Biochemist: The target is a PIN-domain nucleic acid-binding protein from Dehalogenimonas formicexedens.

Target sequence: MVLDTDLLSSFAWVNRADILCAMFSKNMVVPEEVLVELQRIQHIFEKIQKCVSDGHMGTVEFITGSPEATEYFLLVDSGIYGSGEAACMAYLKHHPGTMGSNNLADVFNYCQQNTRRLITTCDILLEACRISFITRATANSIWEGMIRKRRRLPSSTFDGYLALKGIVL

Starting minibinder: MSRADRRELMRLQRSQLRSFRRFLRRRRGRGRRRRSREELAAAVPEFLSSPEGEAKYQELMRVPSGPEASPEARRANVAEILVRGA

The two are predicted to dock like this:
């Protein structure tokens, strides 16, 4: 799992990075460039950094001259992607895994071209409900909190999202 | 490698790529309106042998790259960036 800045921050803003750690412990990689972006808001960065220090998330720094570093440079130079998105995509071009991102318009084609799965905040909350890590009521509360923190979601409520997708829990 | 070194490396790579694009523009009348990957690859040695191309390359190579990056790997990486970025 490589989770971009927006997805990580969405969970951090509502103090629910524990969901990421419970579901994906030791299977998450955070590029250094994503950590740098998170540092714009210190208390958000600290919540993700705690997941790293607790051993739930690994970090990666691209070695100069590596294929990952080259890809990262070219993605940033294109002007299309933020540095966190570019870092996640550059990693996934050269390593197996799934991209976590909410910016589907920018990243969908790149993931398709490289045969990588793509998941969103919504997919994670849905799965957390399916495995009974959180209740449906808790998912609606988290969703409302994310909206209040100006996170963009495809519906006003989690219940509305389930109806939109035709999903029965 | 420090954050400052990473930032400086990105700056120098951008500067090198911009210089290569100028080099190609000065020679636009050599062929098609858009160069193939093979044509771009052939232009890289010409650029790096030029005074500006050599100066940019030496400037870039002064930034520490870490213990694992060989001079050969760095040179190949430069060529790939110029071809893909042009």
């Amino acid at each position: 799992m490589v989770l971009d800045t927006d997805l990580l921050s969405s969970f951090a803003w509502v103090n629910r990075a524990d969901i990421l750690c419970a579901m994906f412990s030791k299977n998450m990689v955070v590029p250094e460039e994503v950590l740098v972006e998170l540092q714009r808001i210190q208390h958000i960065f600290e919540k993700i950094q705690k997941c790293v220090s607790d051993g739930h998330m690994g970090t990666v720094e691209f070695i100069t001259g590596s294929p990952e570093a080259t890809e990262y440079f070219l993605l940033v130079d294109s002007g299309i992607y933020g540095s966190g998105e570019a870092a996640c995509m550059a990693y996934l071009k050269h390593h197996p895994g799934t991209m976590g991102s909410n910016n589907l318009a920018d990243v969908f084609n790149y993931c398709q071209q490289n045969t990588r799965r793509l998941i969103t905040t919504c997919d994670i909350l849905l799965e957390a409900c399916r495995i009974s890590f959180i209740t449906r009521a808790t998912a609606n509360s988290i969703w409302e909190g994310m909206i209040r923190k100006r996170r963009r979601l495809p519906s006003s409520t989690f219940d509305g999202y389930l109806a939109l997708k035709g999903i029965v829990l | 490698m420090s954050r400052a070194d990473r930032r400086e490396l990105m700056r120098l790579q951008r500067s090198q790529l911009r210089s290569f694009r100028r080099f190609l523009r000065r020679r636009r009348g050599r062929g098609r309106r858009r160069r193939s990957r093979e044509e771009l690859a052939a232009a890289v040695p010409e650029f790096l042998s030029s005074p500006e191309g050599e100066a940019k390359y030496q400037e870039l190579m002064r930034v520490p790259s870490g213990p694992e990056a060989s001079p050969e790997a760095r040179r190949a990486n430069v060529a790939e960036i110029l071809v893909r970025g042009a």

Structural biologist: Every structure and outcome here is a computed prediction, and none is a laboratory measurement.

Biochemist: The binder's Arg14, in helix 1, grazes the target's Phe73, Val76 and Asp77. Is the R14Y mutant a weaker or stronger partner?

Structural biologist: Much weaker, the model suggests, with no reliable binding arrangement. A rigid ring may fit poorly where a flexible, positive side chain approaches Asp77.

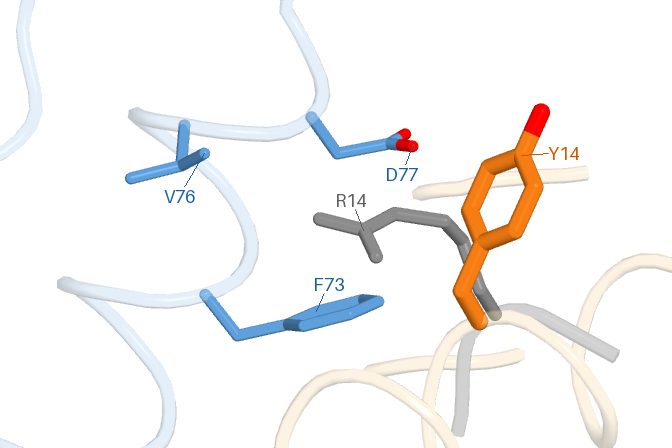
R14Y beside the target's Phe73, Val76 and Asp77, with the old side chain gray, the new one orange and target residues blue. Throughout, dashed lines are the polar contacts of just the one model drawn; the description keeps to bonds found in a majority of the models.

Biochemist: Glu80, in binder helix 4, rests against the target's Thr70. Does E80Y leave affinity intact?

Structural biologist: No, predicted affinity drops sharply, and the binder's placement becomes uncertain. Tyrosine may be too bulky here.

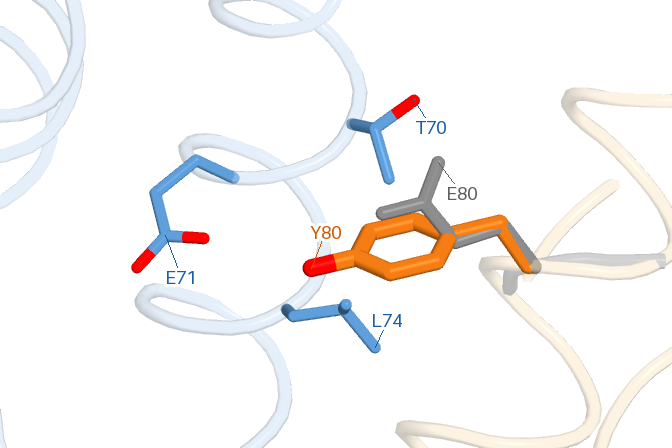
E80Y, overlaid on the earlier design's pose, with target Thr70, Glu71 and Leu74.

Biochemist: Leu9, in binder helix 1, lies against the target's Thr64. Can L9I be regarded as beneficial?

Structural biologist: Yes, it is predicted to help, and it carries forward. Isoleucine only brushes Thr64, but the binder's Ala69 and Arg74 now meet that residue. Branching nearer the backbone perhaps makes room for them.

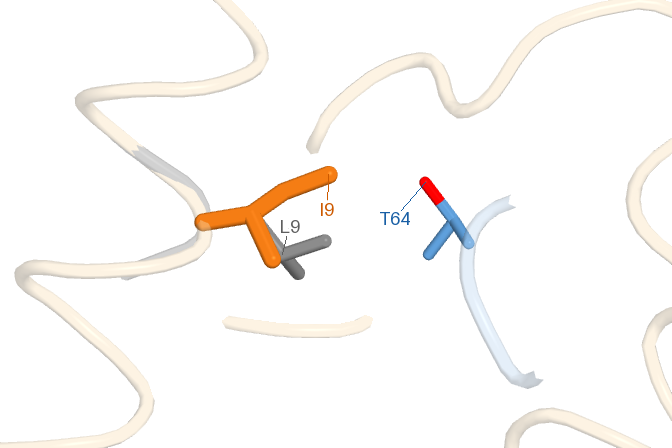
L9I with target Thr64.

Biochemist: Further along that helix, Gln13 touches the target's Phe73. Is Q13E weaker or stronger than the best design so far?

Structural biologist: Weaker, by prediction. Glutamate still touches Phe73, but the binder's Ala69 and Arg74 leave Thr64. A negative charge probably suits this aromatic surface less than a neutral amide does.

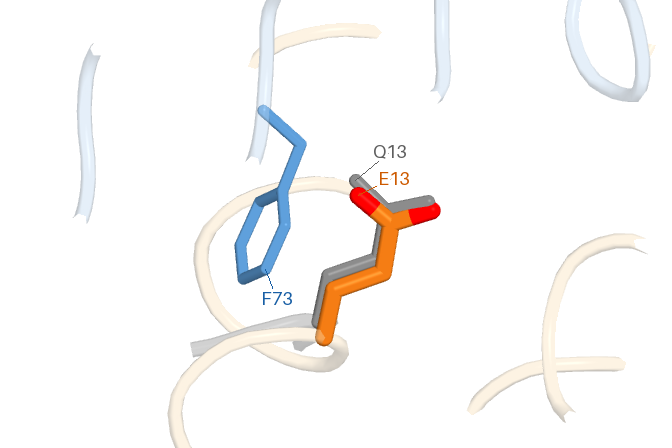
Q13E with target Phe73.

Biochemist: Ser49, in binder helix 2, has no lasting target contact. Does S49A preserve affinity?

Structural biologist: Yes, computed affinity is about the same. Alanine also stays clear of the target, which likely explains it. Serine remains.

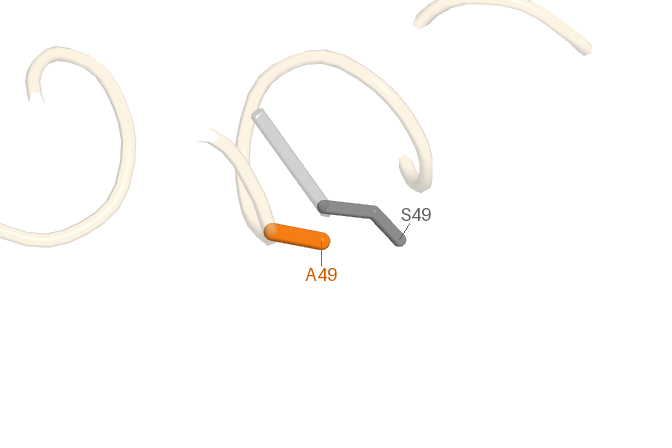
S49A, with no target residue near enough to draw.

Biochemist: Arg84, in binder helix 4, forms a salt bridge with the target's Glu71 and leans on Leu74, though near the like-charged Lys93. Is R84F beneficial?

Structural biologist: No, it is predicted to be highly detrimental, leaving no dependable complex. Phenylalanine cannot pair with Glu71, which may be the cause.

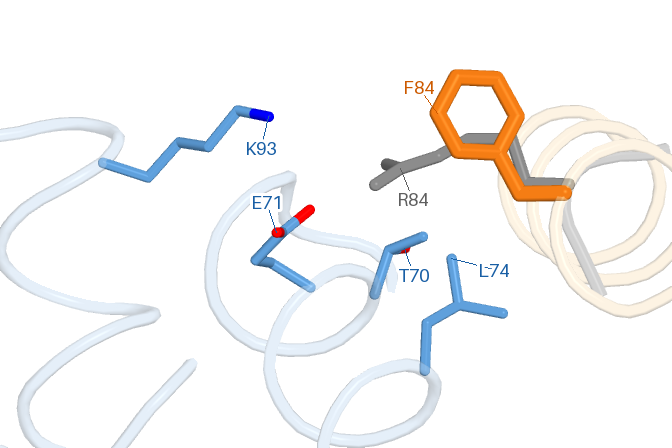
R84F, overlaid on the earlier design's pose, with target Thr70, Glu71, Leu74 and Lys93.

Biochemist: Arg6, in binder helix 1, lies along the target's Glu61 and forms a salt bridge with it. Does R6L make a weaker or stronger partner?

Structural biologist: Neither, in the model, so arginine stays. Leucine turns to the target's Thr64, as does the binder's Ile9. Binder Gly66 gains a backbone hydrogen bond to Thr64, and Ile81 reaches target Thr70. Meanwhile, binder Arg3 loses its hydrogen bond to target Gln39, Met10 leaves target Val76, and Ser65 leaves Thr64. Gains and losses seem to cancel.

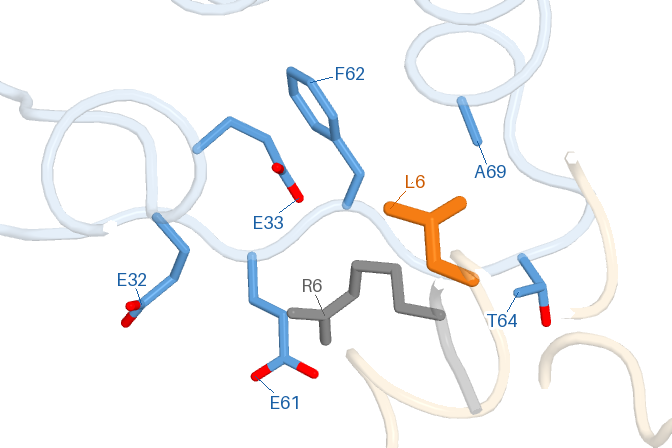
R6L with target Glu32, Glu61, Phe62 and Thr64.

Biochemist: Back at the binder's Arg84, against target Glu71 and Leu74, does R84M leave affinity intact?

Structural biologist: No, expected affinity falls steeply, again without a trustworthy arrangement. Methionine is long and flexible but, like phenylalanine, uncharged. That points to the salt bridge mattering, despite nearby Lys93.

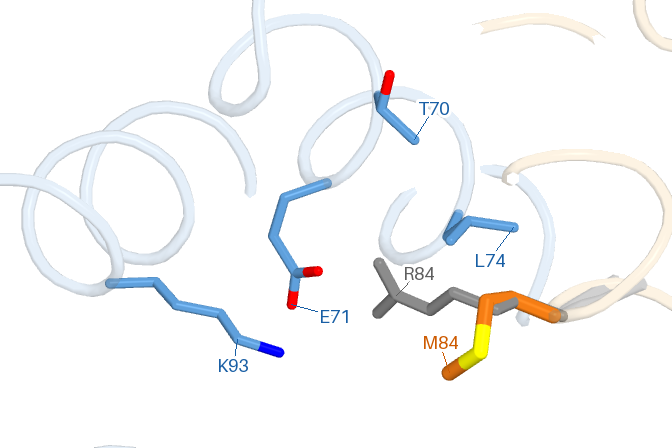
R84M with target Thr70, Glu71, Leu74 and Lys93.

Biochemist: Arg21, in binder helix 1, forms a salt bridge with the target's Asp77. Does R21H benefit engagement?

Structural biologist: No, it is modelled as detrimental. Histidine keeps no steady hold on the target, presumably because it is shorter and mostly neutral.

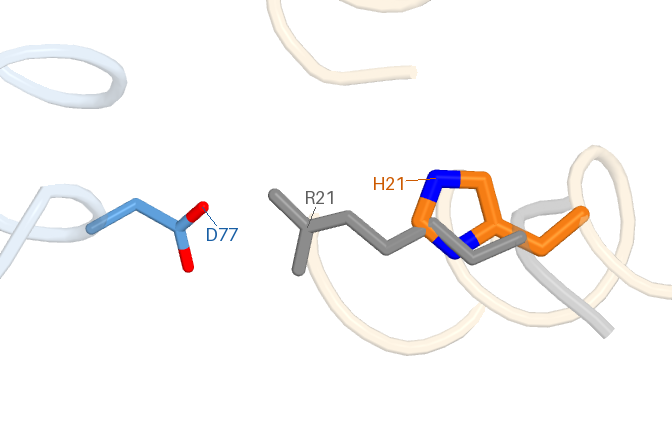
R21H with target Asp77.

Biochemist: Glu8, in the same helix, makes no consistent target contact. Is the E8A mutant weaker or stronger?

Structural biologist: Stronger, the prediction says, and it becomes the best design so far. Alanine makes no lasting contact either, so contacts don't explain the gain. It might steady the helix, or help by removing a negative charge near an acidic target surface.

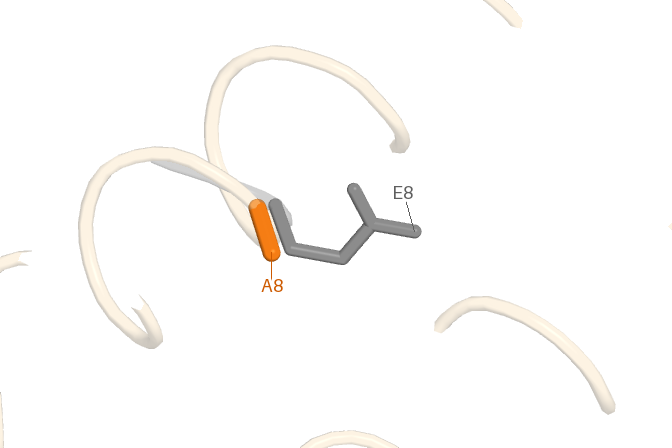
E8A, with no target residue within drawing range.

Biochemist: Gly85, at the end of binder helix 4, skims the target's Leu74. Does affinity survive G85Y?

Structural biologist: No, it is predicted to plunge, and the model cannot place the binder with confidence. There may be little room for a side chain here.

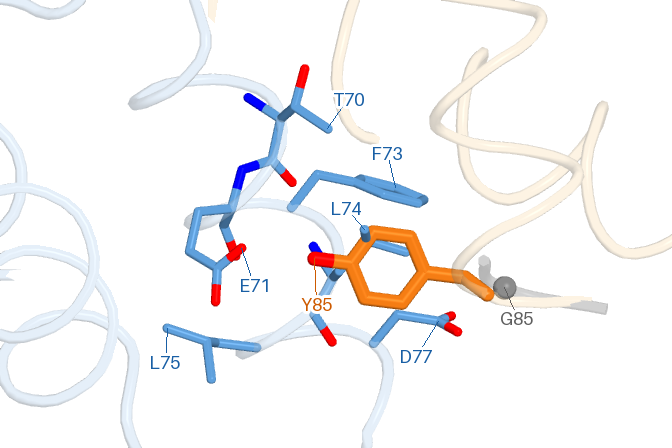
G85Y, overlaid on the earlier design's pose, with target Phe73, Leu74 and Asp77.

Biochemist: In the best design so far, the binder's Arg14 rests on target Phe73. Is R14M beneficial?

Structural biologist: No, it is computed to be detrimental. Methionine keeps the Phe73 contact and binder Ile9 settles against target Thr64, but binder Glu68 leaves target Ile63 and Arg74 leaves Thr64. Both methionine and tyrosine remove a positive charge near Asp77, a possible shared cause, although Arg14 shows no salt bridge.

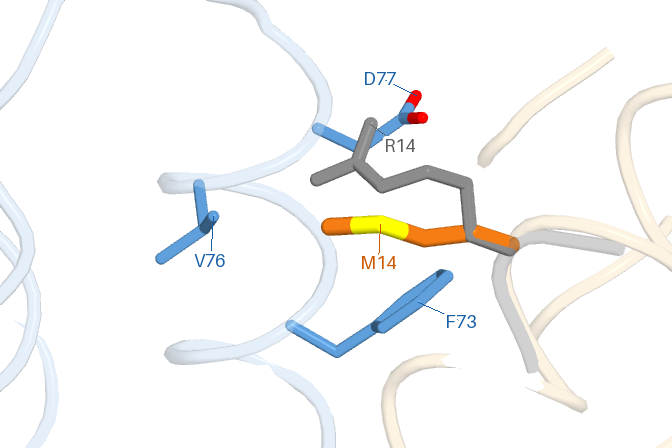
R14M with target Phe73, Val76 and Asp77.

Biochemist: Asn77, in binder helix 4, sits against the target's Gly65 and hydrogen-bonds to Thr70. Is N77S a weaker or stronger partner?

Structural biologist: Stronger, according to the model, and the mutation is kept. Serine makes the same contacts, so they don't account for the difference. A smaller polar side chain may nestle more easily against the target's loop.

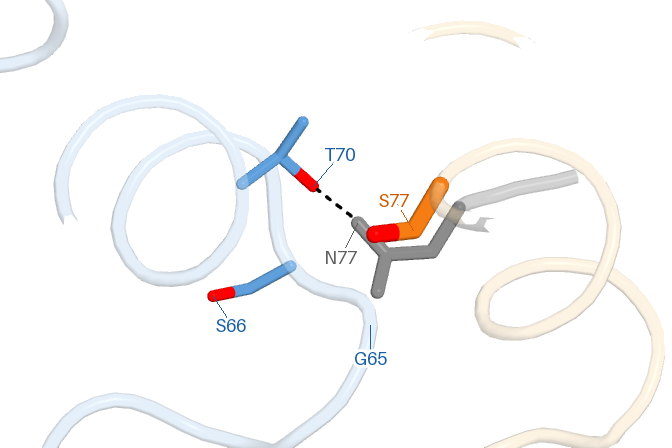
N77S with target Gly65, Ser66 and Thr70.

Biochemist: Returning to the binder's Gly85, just within reach of target Leu74, does G85I preserve affinity?

Structural biologist: No, modelled affinity drops greatly. Isoleucine meets the target's Phe73, Leu74 and Asp77, and binder Met1 gains a backbone hydrogen bond to target Glu61. But the binder's Arg21 loses its salt bridge to Asp77. As with tyrosine, bulk probably crowds this spot, so added contact need not help.

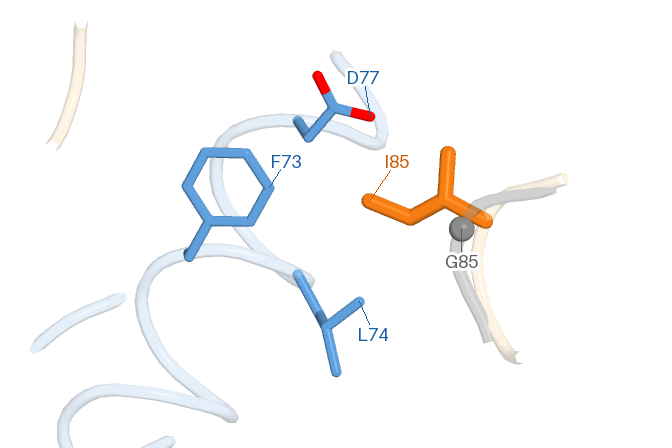
G85I with target Phe73, Leu74 and Asp77.

Biochemist: Ala73, early in binder helix 4, lightly touches the target's Gly65. Can A73P be considered beneficial?

Structural biologist: No, it is predicted to be very detrimental. Proline presses against Gly65, while binder Ser65 leaves target Thr64, Glu68 leaves target Ile63, and Ser77 loses its hydrogen bond to target Thr70. The rigid ring may distort the helix start and the preceding loop.

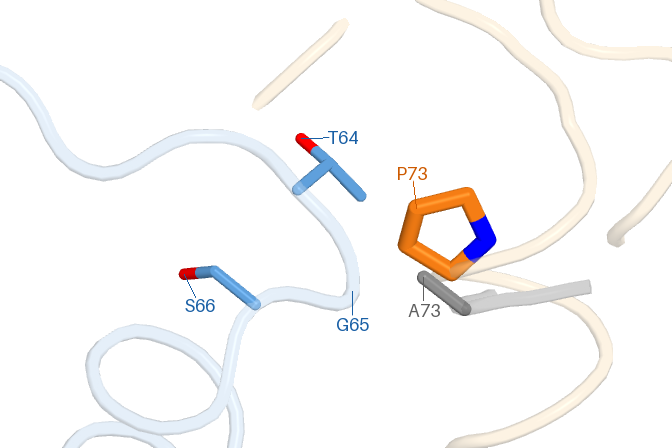
A73P with target Thr64, Gly65 and Ser66.

Biochemist: Which design comes out best overall?

Structural biologist: The E8A/L9I/N77S mutant, which has a confidently modelled interface and is predicted to bind far better than the starting design.

Its sequence is: MSRADRRAIMRLQRSQLRSFRRFLRRRRGRGRRRRSREELAAAVPEFLSSPEGEAKYQELMRVPSGPEASPEARRASVAEILVRGA

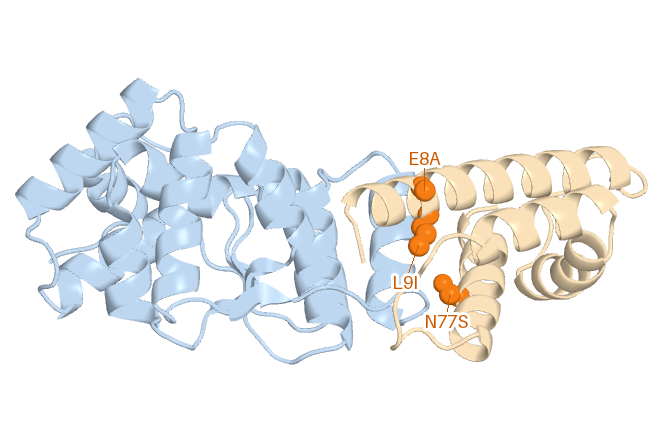
The final complex, with the target pale blue, the binder pale orange and side chains that differ from the start as orange spheres.

Biochemist: What does this target want from a binder?

Structural biologist: The predictions favor nonpolar contact around the target's Phe73, supplied by the binder's Met10, Gln13, Arg14, Leu17 and Ile81. There, glutamine is preferred to glutamate at 13, and arginine to methionine or tyrosine at 14. They also favor long, positive side chains at binder positions 21 and 84, pairing with target Asp77 and Glu71. The salt bridge from binder Arg6 appears more negotiable.

The target's loop from Ile63 to Gly65 seems to want a close fit from the binder's Ser65, Glu68, Ala69 and Arg74, helped by isoleucine at 9. A small hydrogen-bonding serine at binder position 77 suits target Thr70, and alanine is favored at 8, away from the contacts. In the binder, the predictions argue against losing the arginines at 14, 21 and 84, against tyrosine at 80, bulk at 85 and proline at 73.